# Binder substitutions against DNA polymerase III subunit beta

The target is DNA polymerase III subunit beta from Pseudomonas.

Target sequence: MKPSDAIRGKEGAIKRLVESYGFVSPQLFGSTVRGDDQEGSDLDILATIPSSKTGTISLFDIADLEDELQVLIGVPVDFNIGNNMPEHFWQEIESKMIEL

Starting binder: SMEERIEIFMDVLREFAEKSPDARELYEELKRLKEEGDFEAALYKVSTEDHRFLADKDFKEELFRRLTAAR

All structures and outcomes here are computed, so each verdict rests on a modelled interface rather than an experiment.

## Round 1: Arg5Val

What is Arg5Val likely to do to binding?

Prediction: Likely nothing. In the binder's first helix, Arg5 lies against target Phe60 and forms a salt bridge with target Asp64. Valine gives up the bridge and touches target Leu59 and Phe60. The binder shifts, with gains and losses elsewhere that may cancel. The starting design remains the current lead.

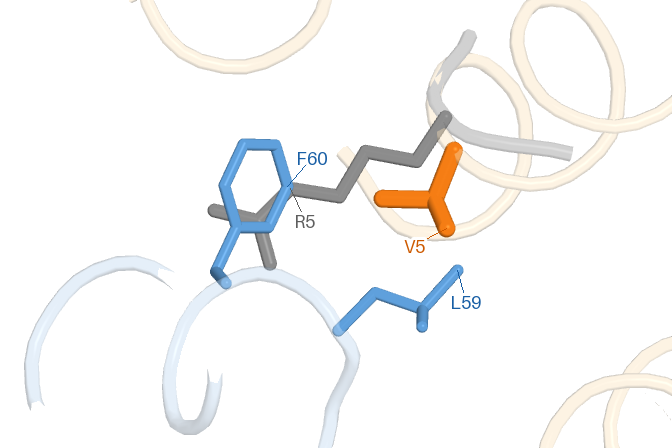
Arg5Val beside target Leu59 and Phe60, with the old binder overlaid on the new pose, the old side chain gray, the new orange and target residues blue. Each close-up shows one of several predicted models, with close polar atoms joined by dashes; a bond that most other predictions lack is treated as absent in the text.

## Round 2: Arg5Gly

Does Arg5Gly hurt or help binding?

Prediction: It helps. Glycine only grazes target Leu59 and Phe60, and the binder repositions. Its Glu4 meets target Phe60 in place of Met2, Ile6 and Phe9, while its Met2 moves to target Thr56. Since valine brings no gain, removing the side chain altogether may be what permits a better fit. Arg5Gly is carried forward.

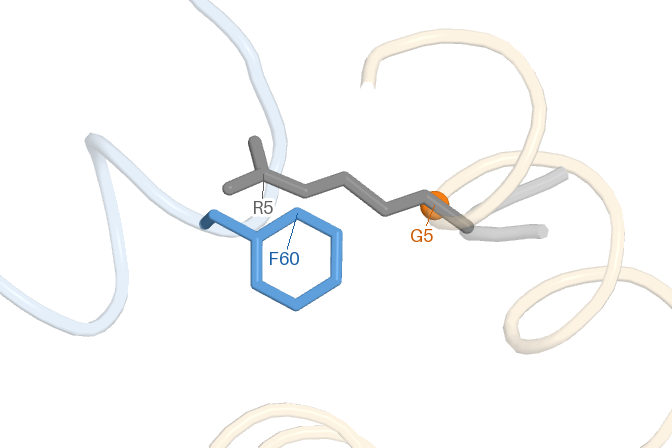
Arg5Gly beside target Phe60, with the old binder overlaid on the new pose.

## Round 3: Leu43Ala

Does Leu43Ala make the binder–target association less stable?

Prediction: No, stability is about the same. Leu43, in the binder's third helix, just brushes target Gly55, and alanine makes no lasting contact. There is apparently little to lose here. The current lead stays.

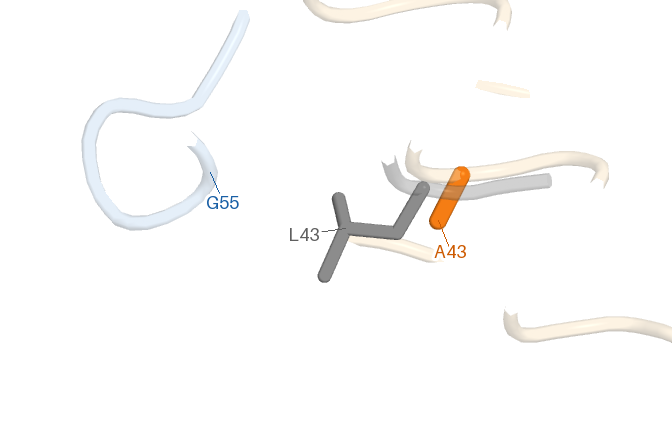
Leu43Ala near target Gly55.

## Round 4: Leu67Val

How does Leu67Val change binding?

Prediction: It erodes binding. From the binder's fourth helix, Leu67 covers target Leu59, Phe60 and Ala63. The shorter valine no longer reaches Ala63. Poorer coverage of this hydrophobic patch probably outweighs new contacts elsewhere, including a salt bridge from binder Arg71 to target Asp67. The binder keeps Leu67.

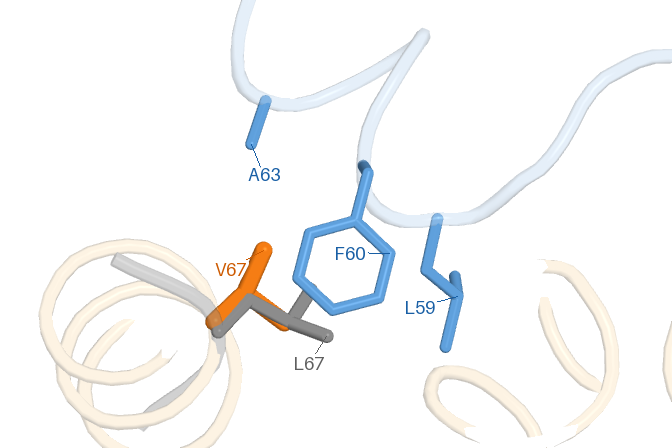
Leu67Val with target Leu59, Phe60 and Ala63.

## Round 5: Lys57Ile

Which binds more tightly, the Lys57Ile variant or the current lead?

Prediction: The current lead, by a wide margin. Binder Lys57, in the fourth helix, forms a salt bridge with target Asp42. With isoleucine, the binder cannot be placed reliably, which suggests that the positive charge helps orient it. Lysine stays.

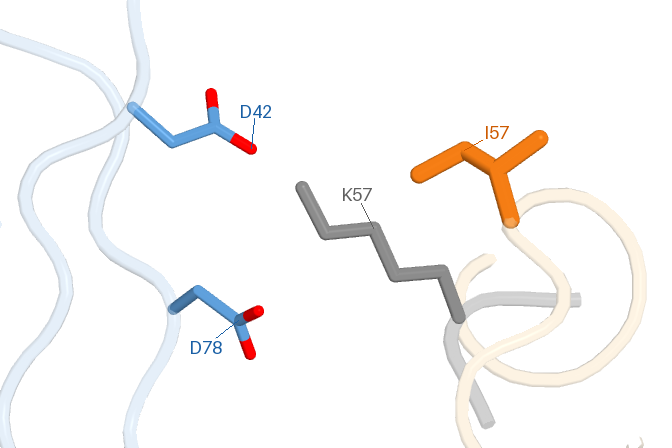
Lys57Ile with target Asp42 and Asp78.

## Round 6: Leu54His

What is Leu54His likely to do to binding?

Prediction: Likely diminish it. Leu54, in the binder's third helix, lightly touches target Asn80 and Ile81. Histidine finds no steady partner, and the binder shifts. A polar ring may suit this spot poorly, though such faint contacts explain little. Leucine is retained.

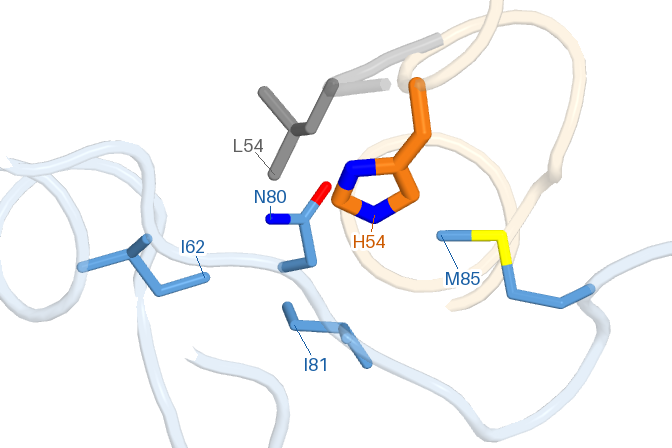
Leu54His with target Ile62, Asn80, Ile81 and Met85.

## Round 7: Lys60Phe

Does Lys60Phe hurt or help binding?

Prediction: It hurts greatly. Lys60, in the binder's fourth helix, forms salt bridges with target Glu66 and Asp78 and donates a hydrogen bond to the backbone of target Phe79. Phenylalanine can make none of these bonds, a likely reason the variant has no dependable placement. The current lead stands.

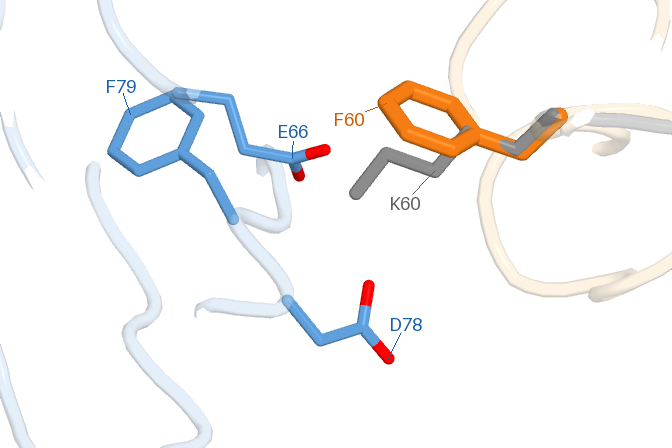
Lys60Phe overlaid on the earlier pose, with target Glu66, Asp78 and Phe79.

## Round 8: Lys60Tyr

Does Lys60Tyr make the association less stable?

Prediction: Yes, much less stable. The binder's position again becomes uncertain. Tyrosine's hydroxyl can donate a hydrogen bond, but a neutral ring seems unable to replace lysine's charge between target Glu66 and Asp78. The binder keeps Lys60.

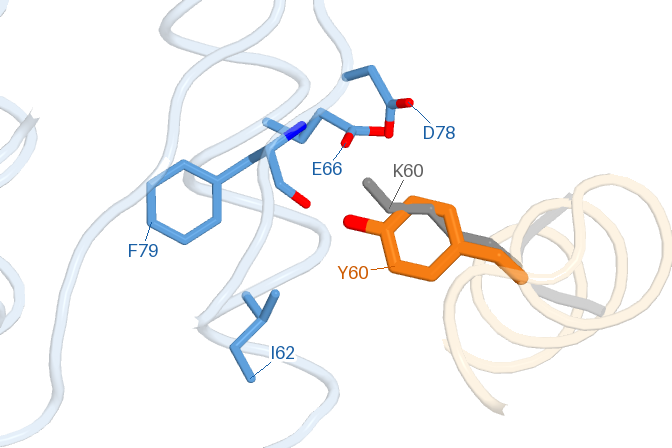
Lys60Tyr overlaid on the earlier pose, with target Ile62, Glu66, Asp78 and Phe79.

## Round 9: Phe9Trp

How does Phe9Trp change binding?

Prediction: It weakens binding. Phe9, in the binder's first helix, rests on target Leu59, and so does tryptophan. The contacts leave the loss unexplained, although the larger ring may be harder to accommodate. The substitution is set aside.

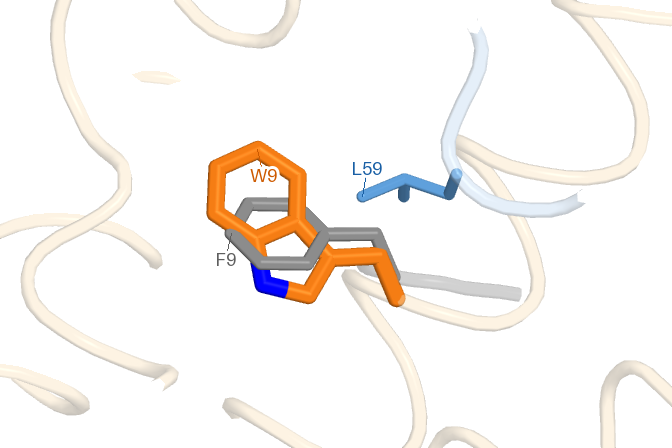
Phe9Trp beside target Leu59.

## Round 10: Asp50Ile

Which binds more tightly, the Asp50Ile variant or the current lead?

Prediction: The Asp50Ile variant. Asp50, in the binder's third helix, scarcely reaches target Leu59, whereas isoleucine sits against it. Binder Leu54 also settles onto target Ile81. A hydrocarbon side chain plausibly suits this nonpolar surface better than a carboxylate, which is costly to shield from water. Asp50Ile joins Arg5Gly in the current lead.

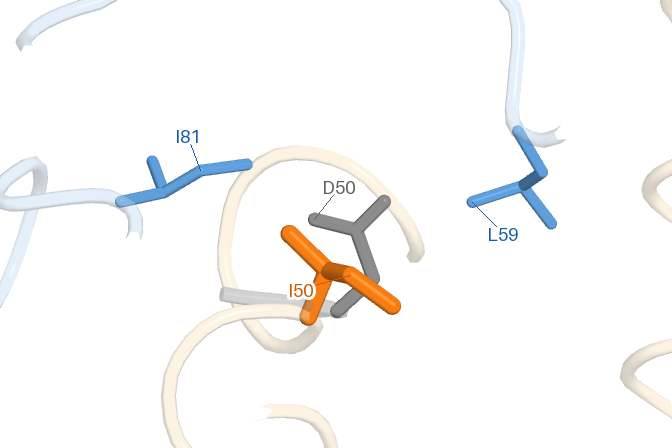
Asp50Ile with target Leu59 and Ile81.

## Round 11: His51Gly

What is His51Gly likely to do to binding?

Prediction: Likely enhance it greatly. Binder His51 hydrogen-bonds to the backbone of target Asn83 and Asn84 and leans on Asn84 and Met85 in that loop. Glycine only skims this region, but other residues of the binder's third helix gain contacts: Leu43 with target Gly55, Val46 with target Leu59, and Ser47 with target Thr54.

Despite its bonds, histidine may prop the helix away from the target, so that removing it lets a longer stretch engage. His51Gly is carried forward.

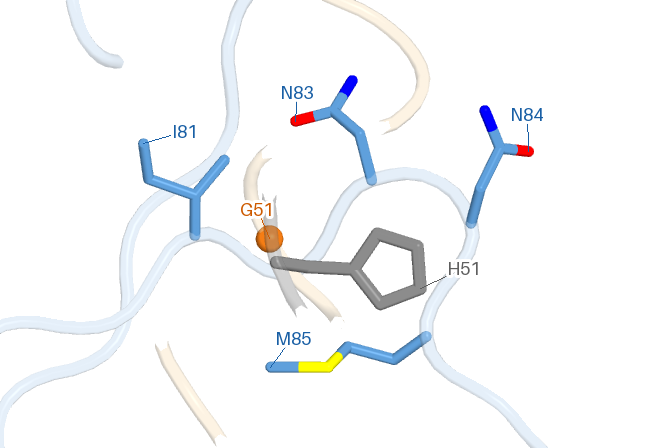
His51Gly with target Ile81, Asn83, Asn84 and Met85.

## Round 12: Phe9Val

Does Phe9Val hurt or help binding?

Prediction: Neither. Valine preserves the contact with target Leu59. Binder Ile50 loses its own contact there, while binder Arg52 gains a hydrogen bond to the backbone of target Asn84. Taken with tryptophan, this suggests that position 9 tolerates shrinking better than growing. The current lead is unchanged.

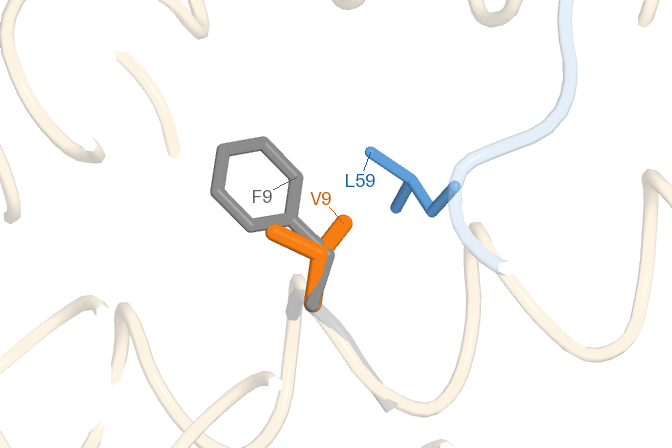
Phe9Val beside target Leu59.

## Round 13: Leu43Val

Does Leu43Val make the association less stable?

Prediction: No, stability is about the same. Both side chains lie against target Gly55, and binder Met2 loses touch with target Ile57 at no evident cost. As with alanine earlier, a smaller residue seems acceptable here. Leucine stays.

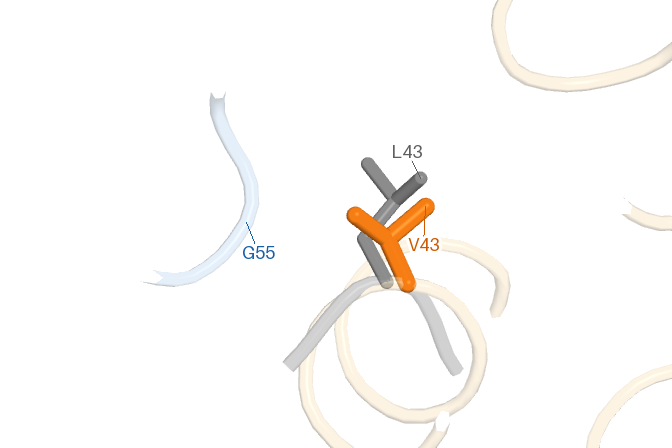
Leu43Val beside target Gly55.

## Round 14: Arg52Lys

How does Arg52Lys change binding?

Prediction: It leaves binding as is. Arg52, in the binder's third helix, grazes target Asn84, Met85 and Pro86, and lysine grazes the last two. Binder Ala55 parts from target Met85. The swap conserves charge at a peripheral position, which may explain the tolerance. It is not carried forward.

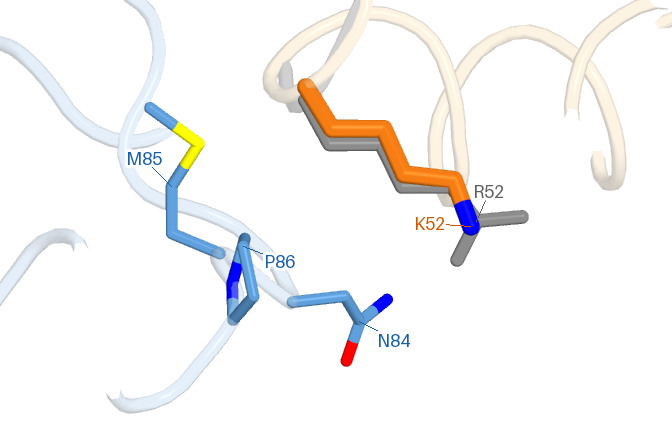
Arg52Lys near target Asn84, Met85 and Pro86.

## Round 15: Tyr44Lys

Which binds more tightly, the Tyr44Lys variant or the current lead?

Prediction: Neither; they look equivalent. Either residue contacts target Thr54 from the third helix, so an aromatic ring appears unnecessary. Nearby changes may balance out: for example, binder Glu49 gains a hydrogen bond to target Asn84 as binder Thr48 loses one. Tyrosine is retained.

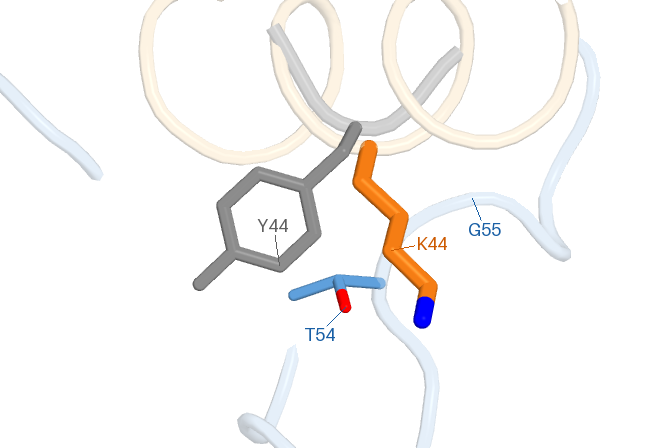
Tyr44Lys with target Thr54 and Gly55.

## Round 16: Lys60Arg

What is Lys60Arg likely to do to binding?

Prediction: Likely diminish it. Arginine keeps the salt bridge with target Glu66 and the hydrogen bond to target Phe79, but touches target Asp78 without pairing with it. The loss is smaller than with the aromatic residues, suggesting that charge matters most and that lysine's compact tip fits both acids better. Lysine stays.

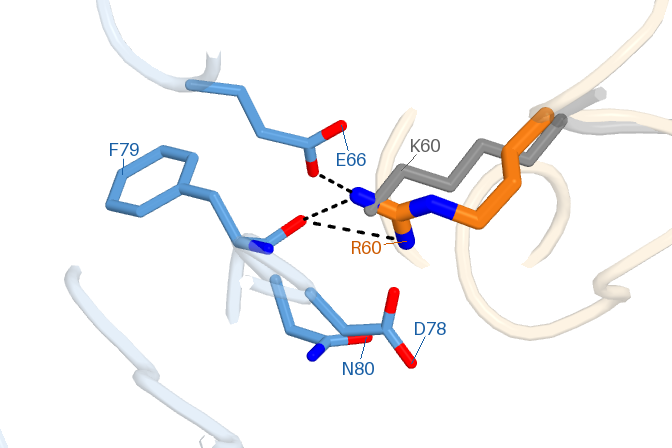
Lys60Arg with target Glu66, Asp78, Phe79 and Asn80.

## The design with Arg5Gly + Asp50Ile + His51Gly

The best design overall carries Arg5Gly + Asp50Ile + His51Gly. It is predicted to bind far better than the start, and its interface is modelled with confidence.

Final binder: SMEEGIEIFMDVLREFAEKSPDARELYEELKRLKEEGDFEAALYKVSTEIGRFLADKDFKEELFRRLTAAR

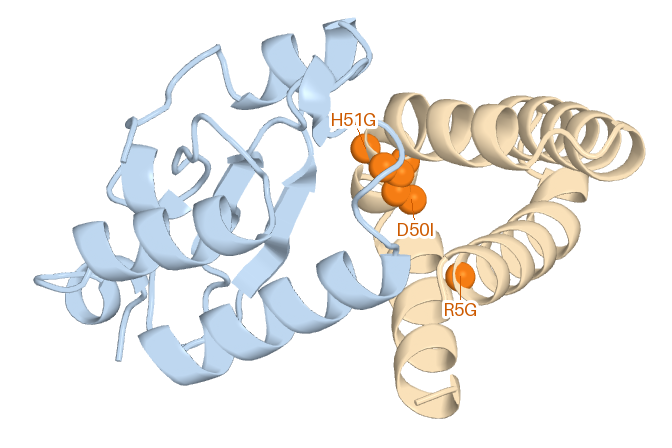
The whole final complex, with the target pale blue, the binder pale orange and side chains that differ from the start as orange spheres.

## What this target wants from a binder

The predictions favor nonpolar coverage of the target helix bearing Leu59, Phe60, Ile62 and Ala63, supplied by binder residues including Phe9, Val46, Ile50, Phe64 and Leu67. Isoleucine is preferred to aspartate at binder position 50, and leucine to valine at 67. Position 9 accepts valine but fares worse with tryptophan. At 54, facing target Ile81, leucine is favored over histidine.

They also favor lysine at binder position 60, where it links target Glu66, Asp78 and the Phe79 backbone. Arginine is a poorer match, and phenylalanine and tyrosine are much poorer. Isoleucine at binder position 57 is likewise best avoided, although Lys57 is not among the final design's steady contacts.

At binder positions 5 and 51, the predictions favor glycine, probably because it lets neighboring residues settle against the target. Positions 43, 44 and 52 tolerate the substitutions tried, with little computed effect on binding.